Side-chain changes in an antibody Fv against a Bradyrhizobium four-helix bundle protein

The target, a four-helix bundle protein from Bradyrhizobium: MEPKAASLNLRADDILEGAAAIAEFLFGSREHRRKVYYLAETSRLPVFRLGSVLCARKSVLAGFIKGQEKQPIRLLHLRAQIVALTGTIRQLEQAGFDTSETRHLVARRRAELKGMSRR

The starting Fv, numbered sequentially along each chain: VH: EVQLVESGGGLVQPGGSLRLSCAASGFTISDYLMNWVRQAPGKGLEWVSYILRIEDRTYYADSVKGRFTISRDNAKNSLYLQMNSLRAEDTAVYYCARHGRIENEYYYTAPMLYWGQGTLVTVSS VL: DIVMTQSPLSLPVTPGEPASISCRSSQSLVFTSLLQFLDWYLQKPGQSPQLLIYLASNRASGVPDRFSGSGSGTDFTLKISRVEAEDVGVYYCMQPWDLHTFGQGTRLEIK

Predicted complex (target, then binder):
């Protein structure tokens, strides 16, 4: 059966309670709970707390993993930088300041982005 | 702007104790994952310990577990390594290191970006 | 514990020529196809370590594009397309997947 669209899953079996349960789901063993704490610290792993217990939904974790597979972290970072720098160029133009350095930075990011697409 | 300065190294006899400090400036130490990494003379890097921001959870390399304690003092903006029951093989330069910050919500892992200059600990009779 | 094994341990290189350093882990370092938990550090003579590459293939800020990282699973490679004199030092791979473990280091020297 195909997975349902991103509907809310309220079944009890969608909830993972505790870092060990999350580790078993993500890595195949409860022994890897240290990795869950590390990822919660150093990434956007979609966990939440109920009191002192880390929890997650299986469906949300699976969606997080799929999102990573569709677009590399660097690609998203470059796109965000280009948007921010382009906004800066508009502000500098409106104020009558030089934009050449900022335009150079945009060009570098766009070249890197294009290179990643062709590899 | 981000700086880490280790201190407290010195000469100590086997079985002795020593407390290392790492003074942080340019950031609030409690907001970051912090590490101790050591390097014996002429040898490679060896991870010693880190302390998580989440509940100040601490983790140690097997070689130091039970003898060393990592901690931090937010009022002094400093990281510490209490070293007890020192052995000759603990002789090393000790570095503190801070992980990077998640920027623009696109980072998924924050590596060790900032390192101090190190402080030398010598354990010998 | 995850063991990290580097080769070669010593790498003499003529300036302008490429260099390649291998790192192997005793366990897979993969979380997803995009998250390979392997970082590379350089320690230049007399200096503290500095980050070069994170997540196997991402250059840290300020690292020249002649440095590139690749690999997957348990086998990883750092390449320098054209070695310069300033690249001298010891290169370490490091896994942050289960605690932290460094490789033994590869000393790069100018021949």
């Amino acid at each position: 059966m195909e997975p349902k669209a991103a509907s809310l899953n309220l079944r009890a079996d969608d909830i993972l309670e505790g870092a060990a349960a999350i580790a078993e789901f993500l890595f195949g063993s409860r022994e890897h709970r240290r990795k869950v704490y590390y990822l919660a610290e150093t990434s956007r792993l979609p966990v939440f707390r109920l009191g002192s217990v880390l929890c997650a939904r299986k469906s949300v974790l699976a969606g997080f993993i799929k999102g990573q597979e569709k677009q590399p972290i660097r690609l998203l970072h470059l796109r965000a930088q280009i948007v921010a720098l382009t906004g800066t160029i508009r502000q500098l133009e409106q104020a009558g300041f030089d934009t050449s350095e900022t335009r150079h930075l945009v060009a570098r990011r766009r070249a890197e982005l294009k290179g990643m697409s062709r590899r | 702007e981000v700086q880490l300065v280790e201190s407290g190294g010195g000469l100590v006899q086997p079985g002795g104790s020593l407390r290392l400090s790492c003074a942080a400036s340019g950031f609030t130490i409690s907001d970051y994952l912090m590490n101790w990494v050591r390097q014996a003379p002429g040898k490679g890097l060896e991870w010693v310990s880190y302390i998580l921001r989440i509940e100040d959870r601490t983790y140690y390399a097997d070689s130091v577990k039970g003898r060393f304690t990592i901690s931090r003092d937010n009022a002094k903006n400093s990281l510490y390594l209490q070293m007890n029951s020192l052995r000759a093989e603990d002789t090393a330069v000790y570095y503190c290191a801070r992980h990077g910050r998640i920027e623009n919500e696109y980072y998924y892992t924050a590596p060790m970006l900032y390192w101090g200059q190190g402080t030398l600990v010598t354990v010998s009779s | 514990d995850i063991v990290m094994t580097q080769s070669p341990l010593s790498l003499p290189v003529t300036p302008g020529e490429p260099a390649s350093i291998s790192c192997r882990s005793s366990q897979s370092l993969v979380f997803t196809s995009l998250l390979q938990f392997l970082d590379w550090y350089l320690q230049k003579p007399g200096q503290s370590p500095q980050l070069l590459i994170y997540l196997a293939s991402n250059r840290a800020s300020g690292v020249p594009d002649r440095f590139s990282g690749s690999g997957s699973g348990t086998d990883f490679t750092l390449k320098i397309s054209r070695v310069e004199a300033e690249d001298v030092g010891v290169y370490y791979c490091m896994q942050p997947w289960d605690l932290h473990t460094f490789g033994q280091g590869t000393r790069l020297e100018i021949k």

All structures and binding outcomes described here were predicted by computation, and none was measured in an assay.

Step 1. VH Y106V, in CDR-H3, left predicted binding about the same. The tyrosine had rested against target L76, and valine kept that contact while also reaching R79. A smaller nonpolar side chain apparently served as well here as the ring. The change was not kept.

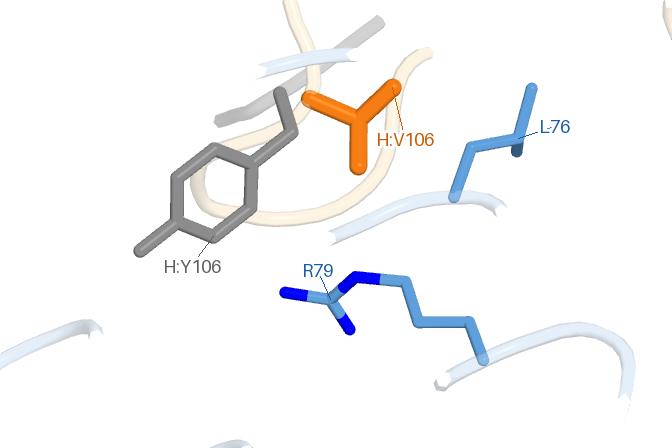
VH Y106V near target L76 and R79, with the old binder overlaid on the new pose, the old side chain gray, the new one orange and target residues blue. Each close-up shows one of several predicted models, with close polar atoms joined by dashes; the text goes by what most predictions agree on, which may be fewer bonds.

Step 2. VL L35M, in CDR-L1, was predicted to strengthen binding. Leucine had made no lasting contact with the target, whereas methionine lay against Q68 on a target helix. Its longer, unbranched side chain probably spanned a gap that leucine could not. This variant became the parent sequence.

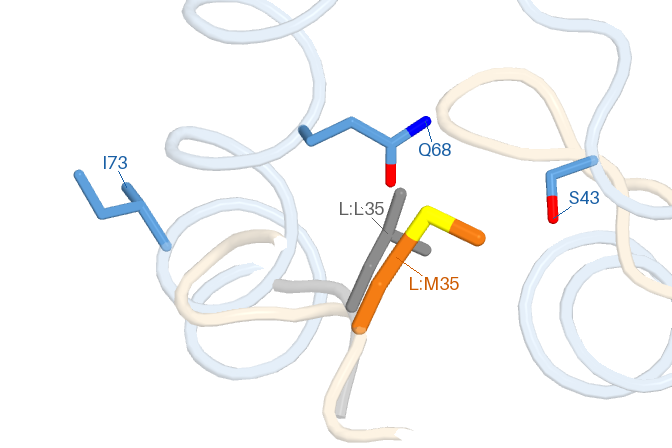
VL L35M with target S43, Q68 and I73.

Step 3. VL F31A, also in CDR-L1, brought a large predicted loss. The phenylalanine had sat among target F27, L39, L45 and I65, a hydrophobic cluster well suited to an aromatic ring. With alanine, the complex could no longer be modelled reliably. A methyl group presumably filled too little of this site to anchor the Fv, and phenylalanine stayed.

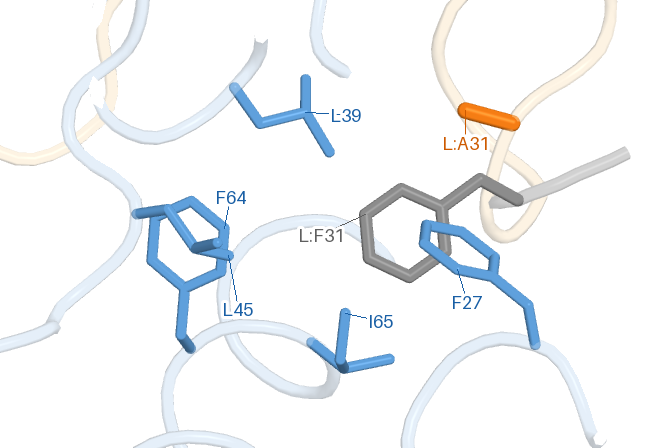
VL F31A with target F27, L39, L45, F64 and I65.

Step 4. VH L52M, in CDR-H2, was expected to enhance affinity. Leucine had touched target Y37 and E41, and methionine added Y38 on the same helix. Nearby, VH R53 gained a hydrogen bond to the E41 backbone and VL F37 met Y38, while VH L33 lost its contact with Y38 and VL H100 its hydrogen bond to it. Flexible, polarizable methionine often fits well against aromatic rings, which may explain the net benefit. The change joined VL L35M in the parent sequence.

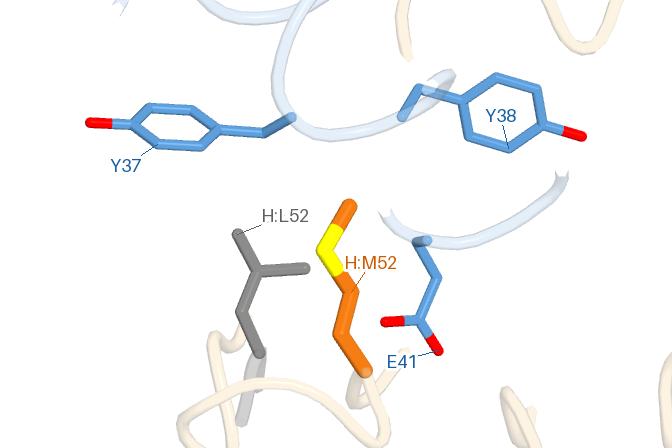
VH L52M with target Y37, Y38 and E41.

Step 5. VH R53L, in CDR-H2, gave a poorer predicted binder. The arginine side chain had formed a salt bridge with target E41 and a hydrogen bond to its backbone. Leucine could make neither, although it still touched E41 and kept its own main-chain hydrogen bond. The Fv settled differently on the target, suggesting that the polar end of arginine had helped position the loop. The change was dropped.

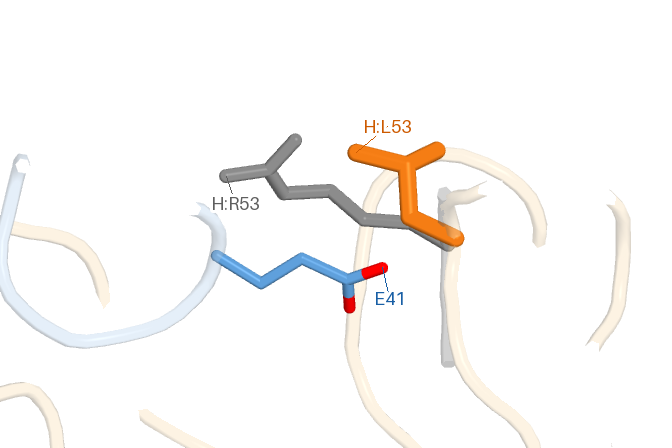
VH R53L beside target E41, with the old binder overlaid on the new pose.

Step 6. VL W97A, in CDR-L3, was predicted to weaken binding. The broad indole ring had covered target F27, K35 and L39, whereas alanine only grazed R34, K35 and Y38. New contacts from VL F37 to F27 and from VL D98 to K35 apparently did not make up for the lost nonpolar surface, and the salt bridge from VH R53 to E41 also disappeared. Tryptophan was retained.

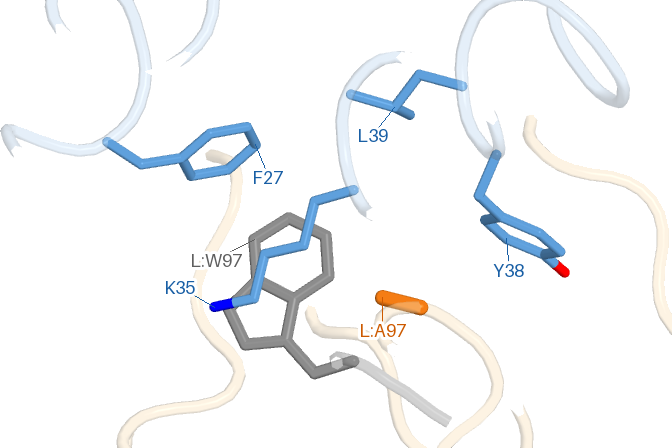
VL W97A with target F27, K35, Y38 and L39.

Step 7. VL F31D was expected to reduce affinity sharply. In the parent sequence, the ring nestled against target L26, F27, L39 and I65; with aspartate, no dependable binding arrangement emerged. Like alanine, aspartate lacked the bulk to fill this site, and burying its charge among nonpolar groups would probably have added a further cost. It was not adopted.

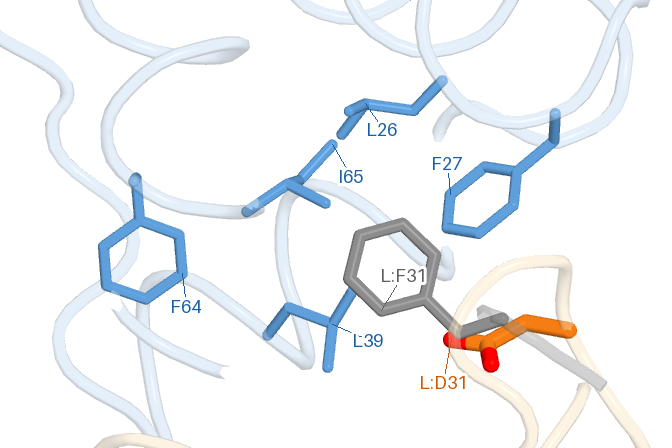
VL F31D with target L26, F27, L39, F64 and I65.

Step 8. VH Y50L/I54L, both in CDR-H2, produced a predicted loss. VH Y50 had only brushed target Y38, and leucine there made no persistent contact. At position 54, leucine kept the contact and main-chain hydrogen bond with target E41 but lost isoleucine's contact with A40. The Fv moved, and the side chain of VH R53 let go of E41. A disturbed fit of the loop was a plausible cause, though neither change could be blamed individually. Both were discarded.

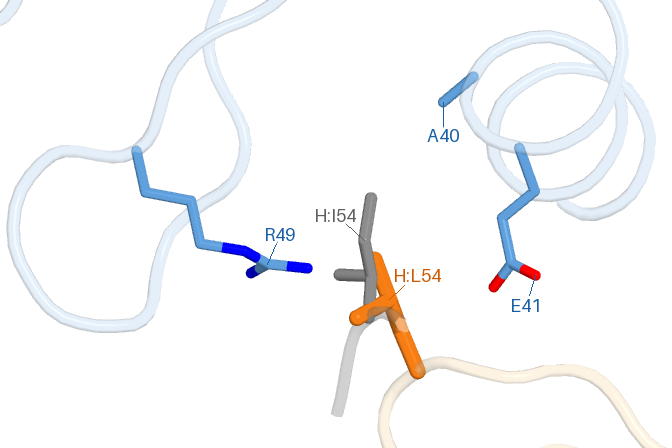
VH I54L with target A40, E41 and R49.

Step 9. VH E55R/N104V was a poorer predicted binder than the parent sequence. In CDR-H2, VH E55 had formed a salt bridge with R49 on a target strand, and arginine put like charges close together instead. In CDR-H3, VH N104 had lightly touched target R44 and S117, while valine found no regular partner. The binding position also altered. This step alone could not separate the effects of the changes, and neither was kept.

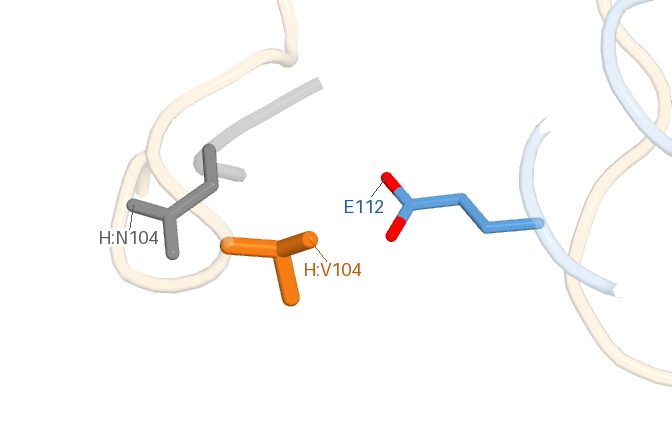
VH N104V near target E112, with the old binder overlaid on the new pose.

Step 10. VH Y59F, in CDR-H2, made no appreciable difference to predicted binding. Both rings lay against target R34, so the contact seemed to depend on the ring and not on the hydroxyl group. The parent sequence kept its tyrosine.

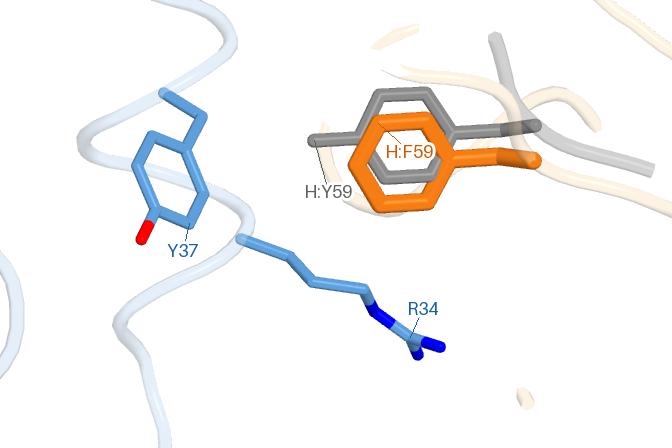
VH Y59F with target R34 and Y37.

Step 11. VH E55R, this time alone, left expected affinity essentially unchanged. The salt bridge to target R49 again gave way to like charges, but the new arginine lay against R49 and hydrogen-bonded to the backbone of target S52, perhaps in compensation. The predicted loss in step 9 therefore pointed to VH N104V or to the combination, rather than to charge reversal alone. The change was not carried forward.

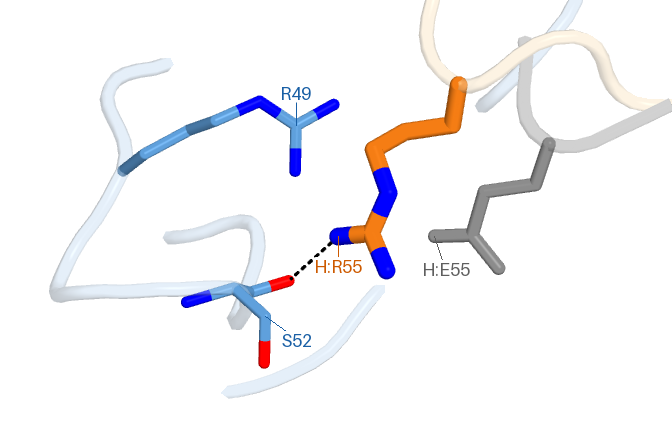
VH E55R with target R49 and S52.

Step 12. VH Y107L/VL H100P, in CDR-H3 and CDR-L3, was neutral for predicted binding. VH Y107 had leaned on target R44, whereas leucine only skimmed R44 and Q68. Proline gave up the histidine's contact with target Y38. Elsewhere, the salt bridge from VL D98 to R34 was lost, while hydrogen bonds appeared from VH Y50 to R34 and from VL S33 to E69. These exchanges may have cancelled out, and the parent sequence stood.

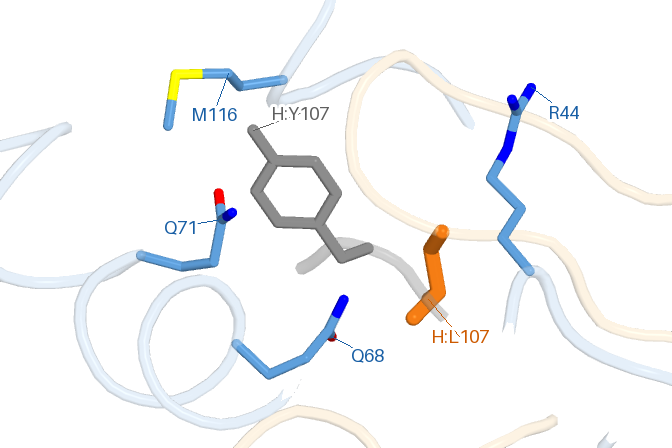
VH Y107L with target R44, Q68, Q71 and M116.

Step 13. VH I54V was predicted to weaken binding. Valine preserved the main-chain hydrogen bond to target E41 and touched R49, but no longer fitted against A40 and E41. The Fv repositioned, losing the hydrogen bond from VH R53 to the E41 backbone and the salt bridge from VH E55 to R49. Since leucine had also lost A40 in step 8, the particular length and branching of isoleucine seemed to matter. Isoleucine remained.

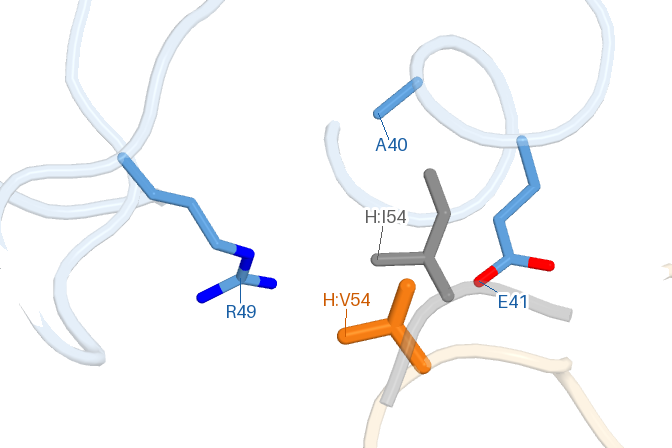
VH I54V with target A40, E41 and R49.

Step 14. VH Y107V/VL F31I was expected to reduce affinity. Valine lost the tyrosine's contact with target R44. Isoleucine touched only L39 of the hydrophobic cluster, giving up L26, F27 and I65, and the Fv sat differently. Steps 3 and 7 made the missing phenylalanine the likelier cause, although this pair did not isolate it. Neither change was retained.

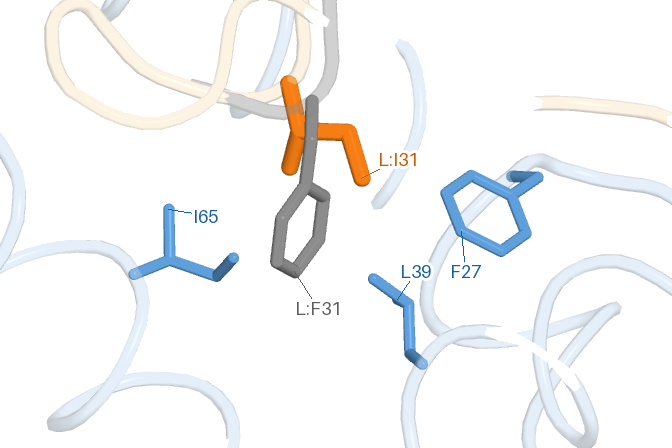
VL F31I with target F27, L39 and I65, with the old binder overlaid on the new pose.

Step 15. VH Y107Q/VL H100K yielded a predicted gain. Glutamine left target R44 and only just reached R119, while lysine touched Y38 more lightly than histidine had, so their own contacts did not explain the result. The Fv moved, however, and CDR-H3 formed new hydrogen bonds, from the VH I102 backbone to target R44 and from VH T109 to S43. VH A110 replaced VH T109 as the main-chain partner of T42, and VH R53 lost its salt bridge to E41 while still bonding to that residue's backbone. A better-seated CDR-H3 may have been responsible, but neither change could be credited alone. Both were kept.

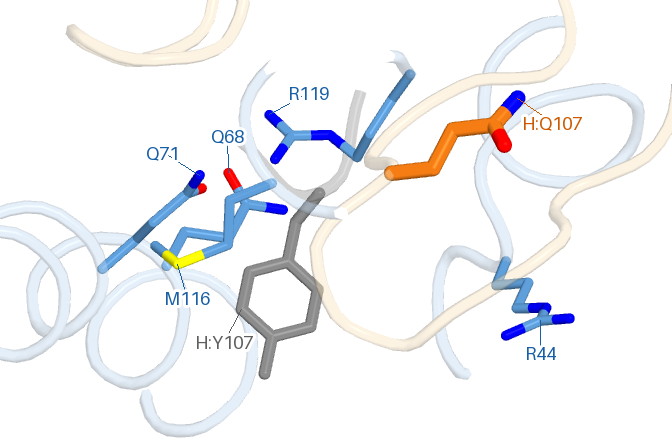
VH Y107Q with target R44, Q68, Q71, M116 and R119.

The best design combined VH L52M/Y107Q with VL L35M/H100K. It was a far better predicted binder than the starting Fv, and its interface was modelled with confidence.

Its sequence: VH: EVQLVESGGGLVQPGGSLRLSCAASGFTISDYLMNWVRQAPGKGLEWVSYIMRIEDRTYYADSVKGRFTISRDNAKNSLYLQMNSLRAEDTAVYYCARHGRIENEYQYTAPMLYWGQGTLVTVSS VL: DIVMTQSPLSLPVTPGEPASISCRSSQSLVFTSLMQFLDWYLQKPGQSPQLLIYLASNRASGVPDRFSGSGSGTDFTLKISRVEAEDVGVYYCMQPWDLKTFGQGTRLEIK

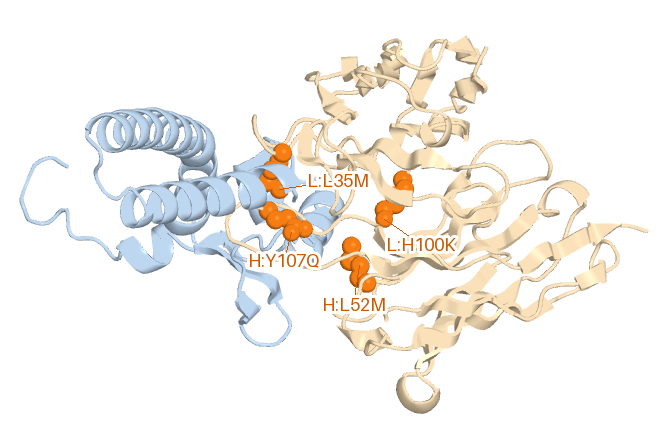
The whole final complex, with the target pale blue, the binder pale orange and the side chains that differ from the start shown as orange spheres.

For this target, the predictions favored large aromatic side chains on the hydrophobic surface around F27 and L39: phenylalanine at VL 31, which also reached L26 and I65, and tryptophan at VL 97, which also covered K35. Along the target helix from Y37 to E41, they favored methionine at VH 52, arginine at VH 53 to hydrogen-bond with E41, and isoleucine at VH 54 against A40. Methionine was also preferred at VL 35, where it reached target Q68. Glutamine at VH 107 and lysine at VL 100 were supported only as a pair, accompanied by CDR-H3 hydrogen bonds to target T42, S43 and R44.

VH 55, 59 and 106 each tolerated the substitute tried alone there. The predictions argued most strongly against a small or charged residue at VL 31, and also against removing the ring at VL 97, placing leucine at VH 53 or shortening VH 54.